Mutating a nanobody against glycerol-3-phosphate O-acyltransferase 2

The target is glycerol-3-phosphate O-acyltransferase 2 from Scleractinia, possibly one domain of it: MAILDSYQRKAKITTSMLNYLEGVTCNEVTGALYAFPRVHLPQKAIEEAKLNNCTPDEFYCWQMLEATGITPVPGTMFGQKQGTHHFRLTILHSEEKVAAMYDIISRFHKEFMLKYKDEEETEQ

The starting nanobody, numbered sequentially along its chain, is: QVQLVESGGGLVQAGDSLRLSCAASGRTSDELAMGWFRQALGKEREFVAVITYSRRITYYTDSVKGRFTISRDNAKNTVYLQMNSLKPEDTAVYYCARAFIFGLDGGGLLIRVLYWGQGTQVTVSS

Every structure and binding outcome here comes from prediction, and nothing has been measured.

Is it true that G103E+L110I would leave binding unaffected? No, predicted binding falls far below that of the starting design, which remains the baseline. In the binder's CDR3, G103 makes a backbone-to-backbone hydrogen bond with target P72, and L110 rests against target M77. The variant cannot be placed reliably on the target. Glutamate may be too large where the backbones meet, though the change at 110 could also contribute.

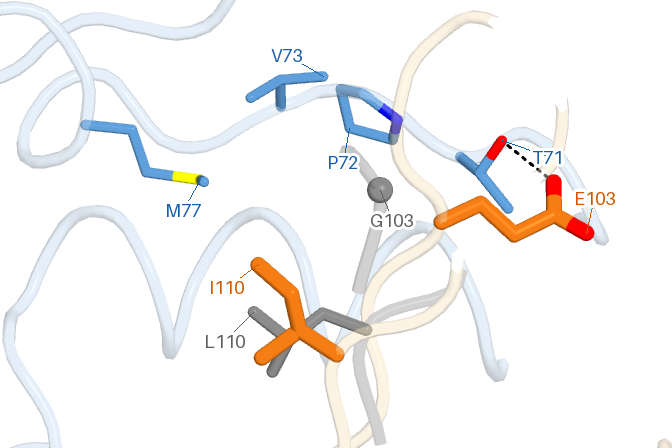
G103E+L110I near target T71, P72, V73 and M77, with old side chains in gray, new ones in orange and target residues in blue. Only one of the repeated predictions is pictured each time, with dashes for its possible hydrogen bonds; the text follows the consensus of the predictions, so the two can differ.

Is the nanobody a worse binder after L32M+Y53N+S54F? Yes, it is predicted to bind worse, so the baseline stays. L32 in CDR1 lies against target W62, while Y53 and S54 in CDR2 hydrogen-bond to E66 on the same target helix. Phenylalanine lacks serine's hydroxyl and adds bulk, which plausibly disrupts this polar network, but the variant's position is too uncertain to tell.

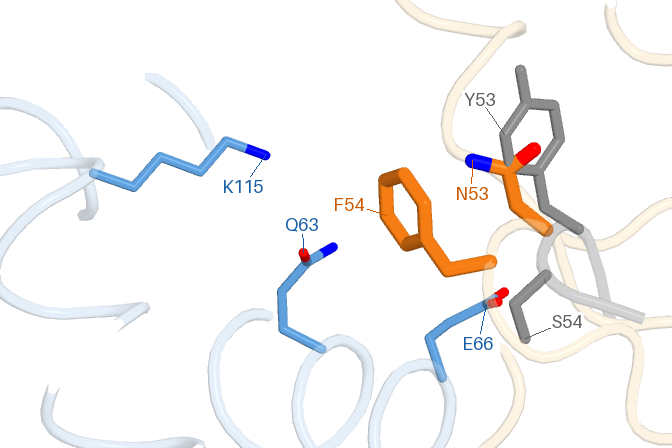
S54F and Y53N beside target Q63, E66 and K115.

Would T52S+R56K+G106E hurt the binder's grip? No, it improves the predicted grip greatly and becomes the baseline. In CDR2, T52 sits against target L65, whereas the smaller S52 only grazes L65 and E66. R56 contacts target A67 and bonds to its backbone, while K56 lies along A67, T68 and G69. In CDR3, position 106 trades a faint contact with target R88 for one with Y34. Binder S54 also gains packing against target E66, and binder I57 against target T71. Slimmer side chains may let CDR2 settle around the helix end, but no single mutation can be credited.

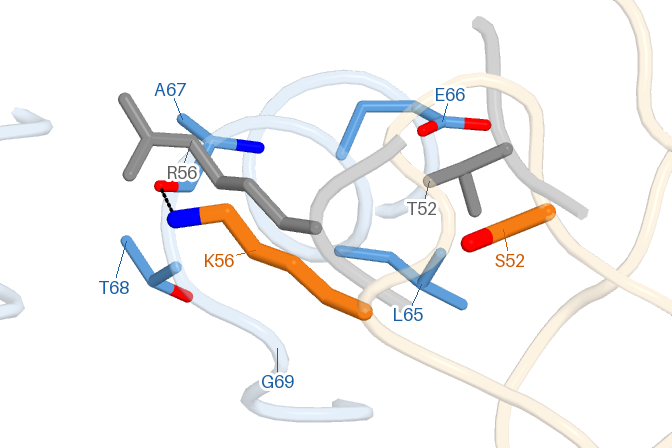
R56K and T52S along target L65, E66, A67, T68 and G69.

Would D30V+L32M+D105Q bind more weakly than the baseline, or more strongly? Probably neither: the prediction is roughly equal, and the variant is not kept. In CDR1, V30 reaches target W62 where D30 has no steady partner, and M32 keeps leucine's contact with that ring. In CDR3, Q105 gives up the salt bridge to target R88, instead bonding to the backbone of G69 and T71 and touching I70. Binder G103 switches its backbone bond from target P72 to T71. Gains and losses appear to cancel.

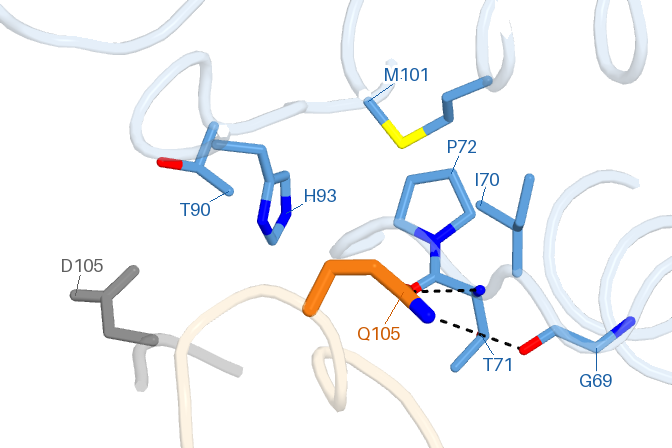
D105Q near target G69, I70, T71 and P72, with the old binder laid onto the new pose.

Is complex formation favored or disfavored by S54K+I57Q+R112V? Strongly disfavored in the prediction, so the baseline stands. There, binder S54 hydrogen-bonds to target E66, binder I57 covers target L65, G69 and T71, and R112 in CDR3 pairs with target E58. The variant has no dependable placement. It removes a small hydroxyl-bearing residue, a hydrophobic contact and a salt bridge together, and any of these could matter.

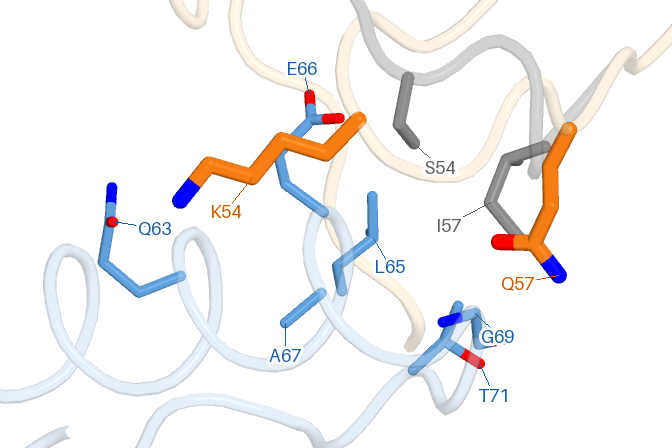
S54K and I57Q near target L65, E66, G69 and T71, with the variant laid onto the baseline's pose.

So if I introduce F100S+F102L+L104I, does binding go down? Yes, predicted binding drops sharply, and the variant is set aside. In the baseline's CDR3, F100 meets target N52, C54 and W62, F102 meets target E58, W62 and P74, and L104 skims target V73 and M77. No trustworthy arrangement emerges for the variant. Removing both rings beside target W62 may leave too little surface to seat the loop.

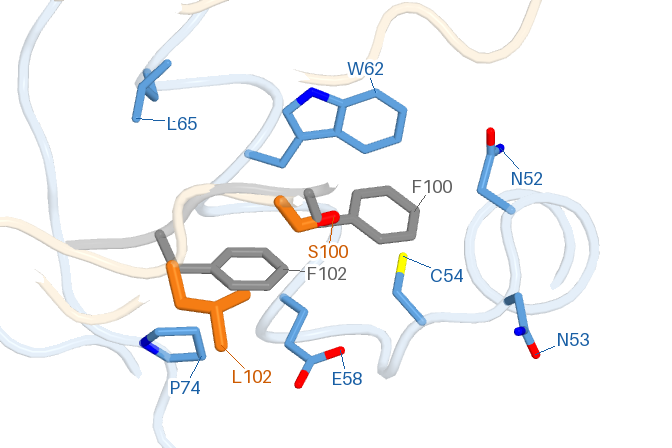
F102L and F100S among target N52, C54, E58, W62 and P74.

Is it true that F100N+L104I would leave binding unaffected? Yes, predicted binding is essentially unchanged, and the baseline stays. Binder N100 only brushes target N52, C54 and W62, where phenylalanine lies close, while I104 firms up leucine's faint contact with target M77. The ring at 100 looks dispensable, which casts suspicion on F102L in the previous variant, although serine at 100 might also be responsible.

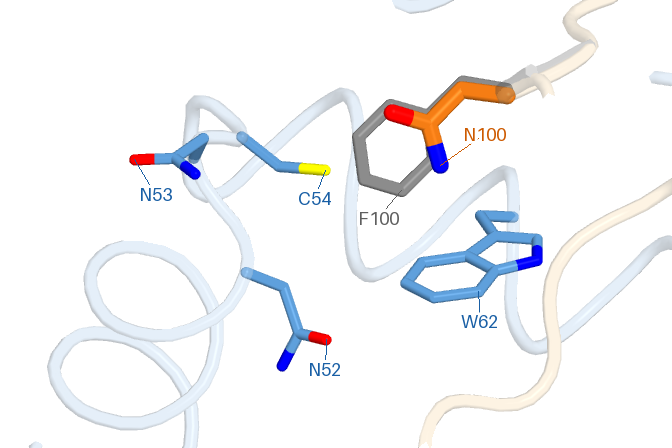
F100N facing target N52, N53, C54 and W62.

Is the nanobody a worse binder after I101L+F102I? Yes, it is expected to bind worse, and neither mutation is kept. Binder L101 still meets target L65. I102 keeps target P74 and adds M77, but loses the ring's contacts with E58 and W62. The bond from binder G103 to target P72 also disappears. Both mutations preserve hydrophobicity, so side-chain shape probably matters in this stretch of CDR3.

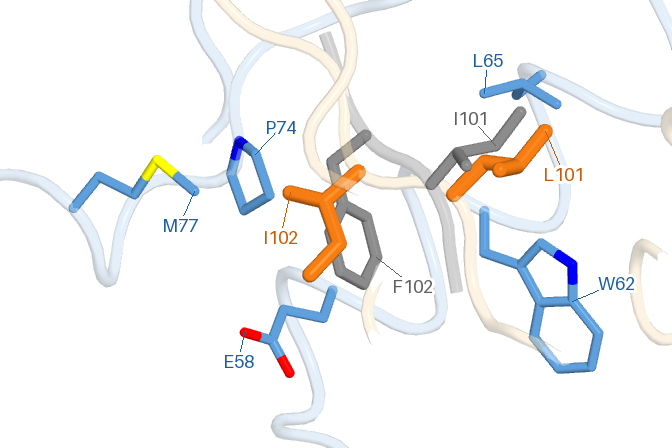
F102I and I101L against target E58, W62, L65, P74 and M77.

Would S52T+I57V hurt the binder's grip? Yes, it weakens predicted binding, so the baseline holds. Binder T52 presses against target E66, which serine only grazes, and V57 keeps target L65 and G69 but loses T71. Binder S54 and K56 lose packing against target E66 and G69, respectively. The restored methyl group at 52 may prop CDR2 away from the helix, though its effect is not isolated.

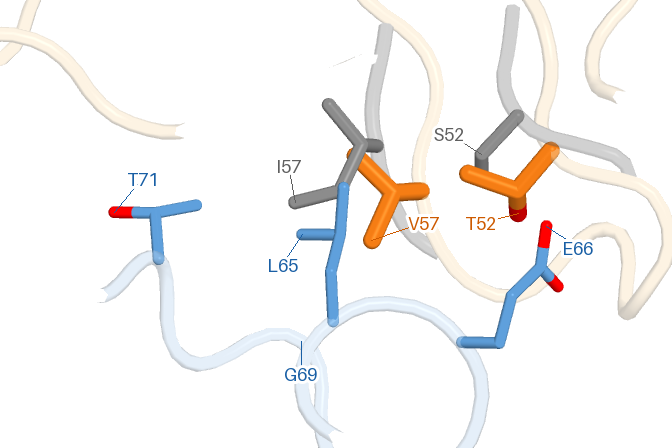
I57V and S52T beside target L65, E66, G69 and T71.

Would E31R+F102I bind more weakly than the baseline, or more strongly? Probably neither: computed binding is about equal, and the variant is not adopted. Binder position 31 stays at the fringe of target W62 and E66 despite its reversed charge. I102 retains only target P74, but binder F100 picks up target E58, and the backbone of binder L104 bonds to target T71. These gains may offset the loss of the ring and of G103's bond to target P72.

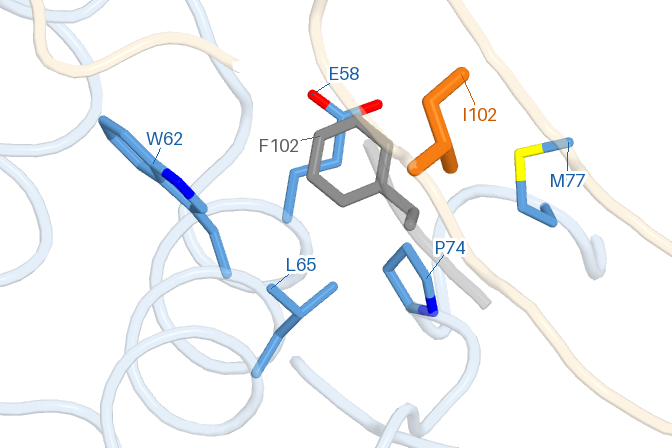
F102I surrounded by target E58, W62, L65, P74 and M77.

Is complex formation favored or disfavored by I57V+F100N? Favored, according to the prediction, and both mutations join the baseline. With serine at 52, binder V57 covers target L65, G69 and T71 just as isoleucine does. N100 has only glancing contact with target N52, C54 and W62, the ring's former partners, and binder K56 loses target G69. The contacts do not explain the gain. Since I57V is compatible with improvement here, S52T becomes the likelier liability in S52T+I57V.

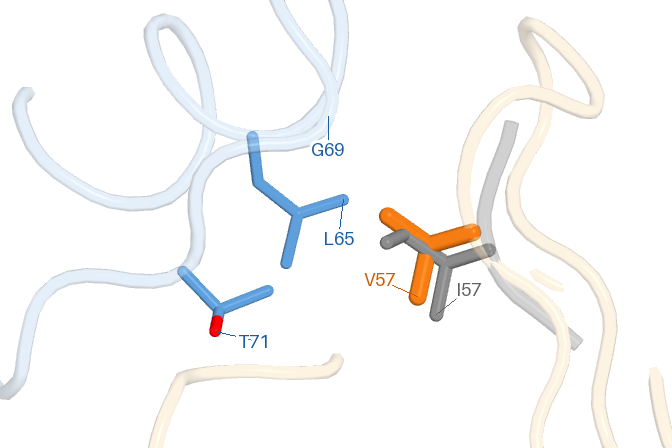
I57V next to target L65, G69 and T71.

So if I introduce I101L+R112K, does binding go down? Yes, it is predicted to drop, and the baseline is retained. Binder I101 sits snugly on target L65, whereas L101 only skims L65 and W62. K112 preserves the salt bridge to target E58. Looser packing at 101 is a plausible cause, but lysine may also be an imperfect substitute for arginine's broader charged group.

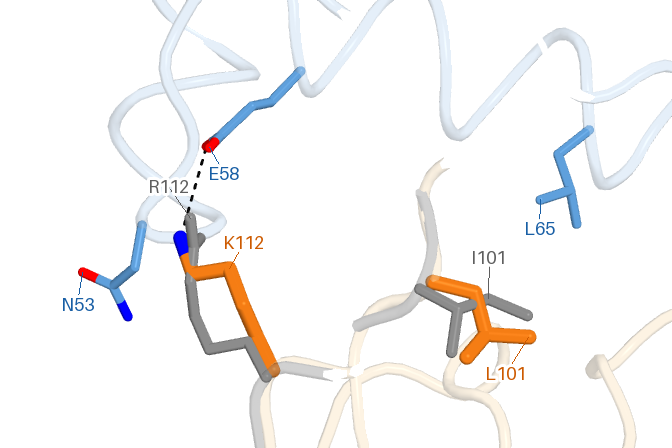
R112K and I101L near target N53, E58 and L65.

Is it true that A33G+L104I would leave binding unaffected? Yes, modelled binding stays about the same, and neither mutation is carried forward. Position 33 in CDR1 has no steady target contact either way. Binder position 104 moves from target M77 to T71, adding a backbone hydrogen bond, and binder E106 gains a bond to target Y34. New hydrogen bonds evidently do not guarantee a better prediction.

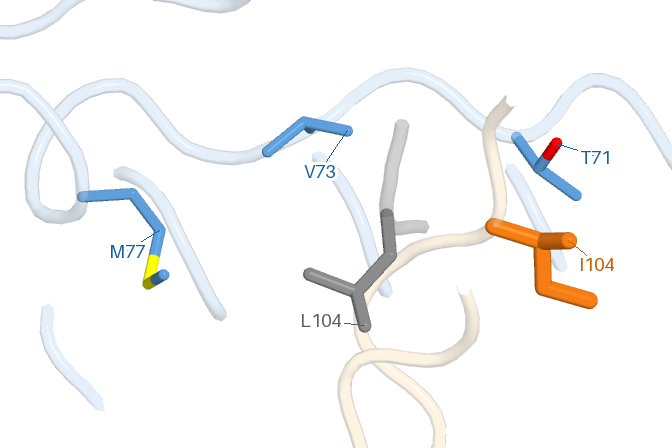
L104I near target T71, V73 and M77.

Is the nanobody a worse binder after I101L+D105M+R112K? Yes, it is predicted to bind worse, so the baseline stays. Again binder L101 loosens from target L65 while K112 still pairs with target E58. M105 exchanges the salt bridge with target R88 for a hydrophobic contact with F78. The other two mutations already fare worse as a pair, and D105M brings no evident rescue.

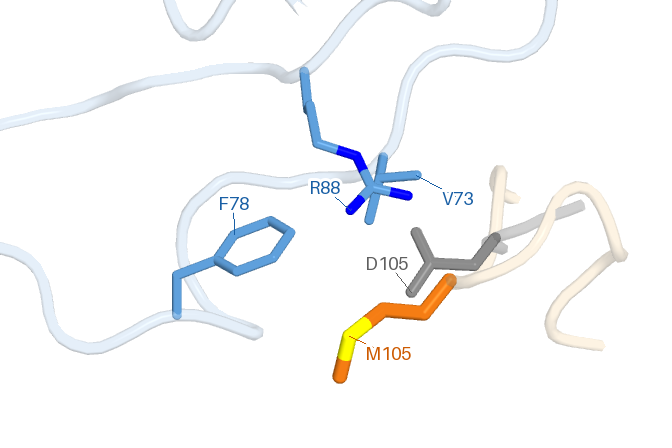
D105M beside target V73, F78 and R88.

Would S52D+G103Y hurt the binder's grip? Yes, the predicted grip weakens greatly, and the variant, which has no reliable bound position, is dropped. Binder S52 lies just within reach of target L65 and E66, so aspartate could bring like charges together. Tyrosine puts a large ring where binder G103 bonds to the backbone of target P72. Crowding would fit G103E too, though neither glycine mutation is tested alone.

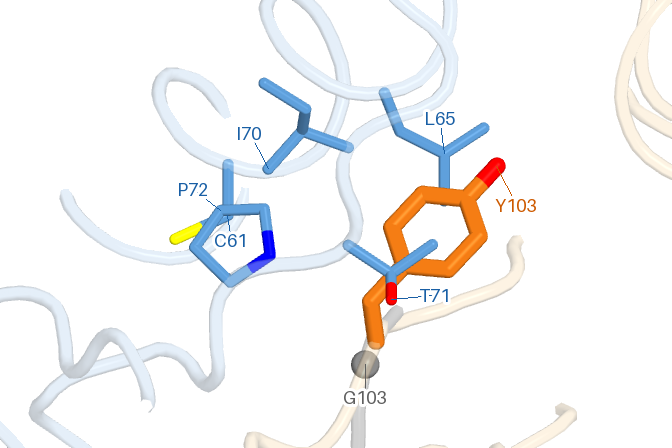
G103Y near target C61, L65, I70, T71 and P72, with the variant laid onto the baseline's pose.

Would S52L+F102D bind more weakly than the baseline, or more strongly? Far more weakly, the prediction says, and it is not kept. The nanobody adopts a different pose. Binder L52 leaves target L65 and E66 for target A100 and D103, while binder D102 abandons target E58, W62 and P74 and merely grazes T68 and G69. A carboxylate probably suits neither the ring's hydrophobic site nor the nearby E58, and leucine may be too large at 52.

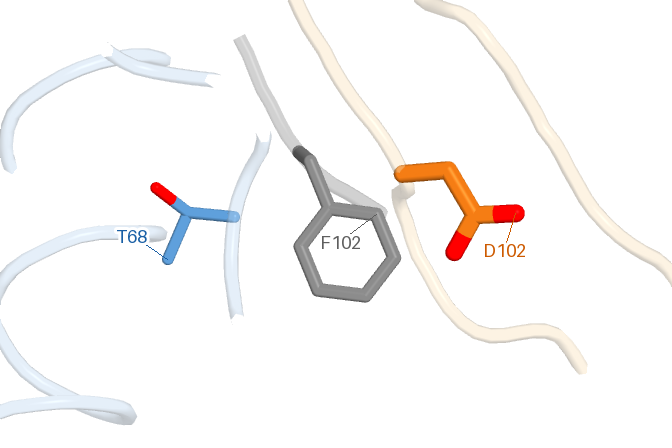
F102D near target T68, with the old binder laid onto the new pose.

Is complex formation favored or disfavored by S52T+L104R? It is predicted to be disfavored, leaving the baseline in place. Binder T52 presses more closely on target L65 and E66, while R104 shifts from target M77 to T71. Binder V57 loses target T71, G103 loses its bond to target P72, and E106 replaces D105 as the partner of target R88. Threonine is again suspect, though arginine may also unsettle CDR3.

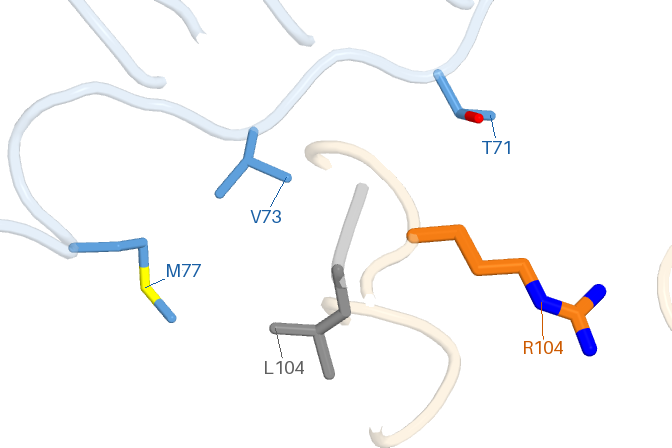
L104R beside target T71, V73 and M77.

So if I introduce E31R+F102I+R112K, does binding go down? Yes, predicted binding drops steeply, and the variant is rejected. Binder R31 remains peripheral, I102 trades target W62 for M77, and K112 keeps the bridge to target E58. Binder G103 loses its bond to target P72 as L104 gains one to target T71. E31R+F102I is neutral on the earlier baseline, so the difference may lie with K112, or with losing the ring at 102 when F100 is already gone.

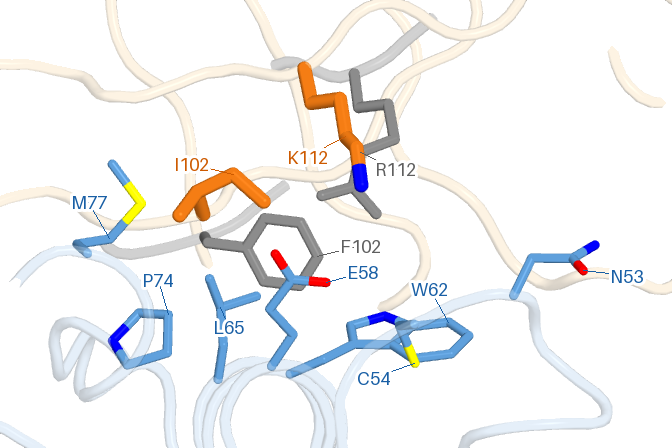
F102I and R112K among target E58, W62, P74 and M77.

The best design overall carries T52S+R56K+I57V+F100N+G106E. It is predicted to bind far better than the start, with moderate confidence in its interface. Its sequence is: QVQLVESGGGLVQAGDSLRLSCAASGRTSDELAMGWFRQALGKEREFVAVISYSRKVTYYTDSVKGRFTISRDNAKNTVYLQMNSLKPEDTAVYYCARANIFGLDEGGLLIRVLYWGQGTQVTVSS

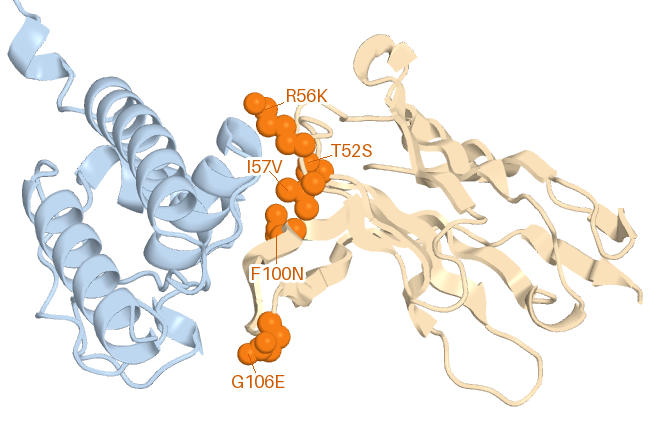
The whole final complex, with the target in pale blue, the binder in pale orange and the side chains that differ from the start as orange spheres.

What does this target want from a binder? The predictions favor a compact CDR2 at the end of the target helix: a small serine at 52, Y53's backbone and S54 bonding to target E66, lysine at 56 along target A67 and T68, and valine at 57 over target L65, G69 and T71. In CDR1, L32 supplies a hydrophobic contact with target W62.

In CDR3, they favor isoleucine at 101 on target L65, phenylalanine at 102 among target E58, W62 and P74, and glycine at 103 against target P72. Binder L104 and L110 cover target M77, while R112 and D105 pair with target E58 and R88, the latter bridge appearing replaceable. Position 100 needs no ring, and 104 accepts isoleucine.

The predictions argue against bulk or negative charge at 52, large residues at 54 or 103, leucine at 101, replacing R112, and removing the rings at both 100 and 102. Because the mutations come in groups, each of these preferences is an inference.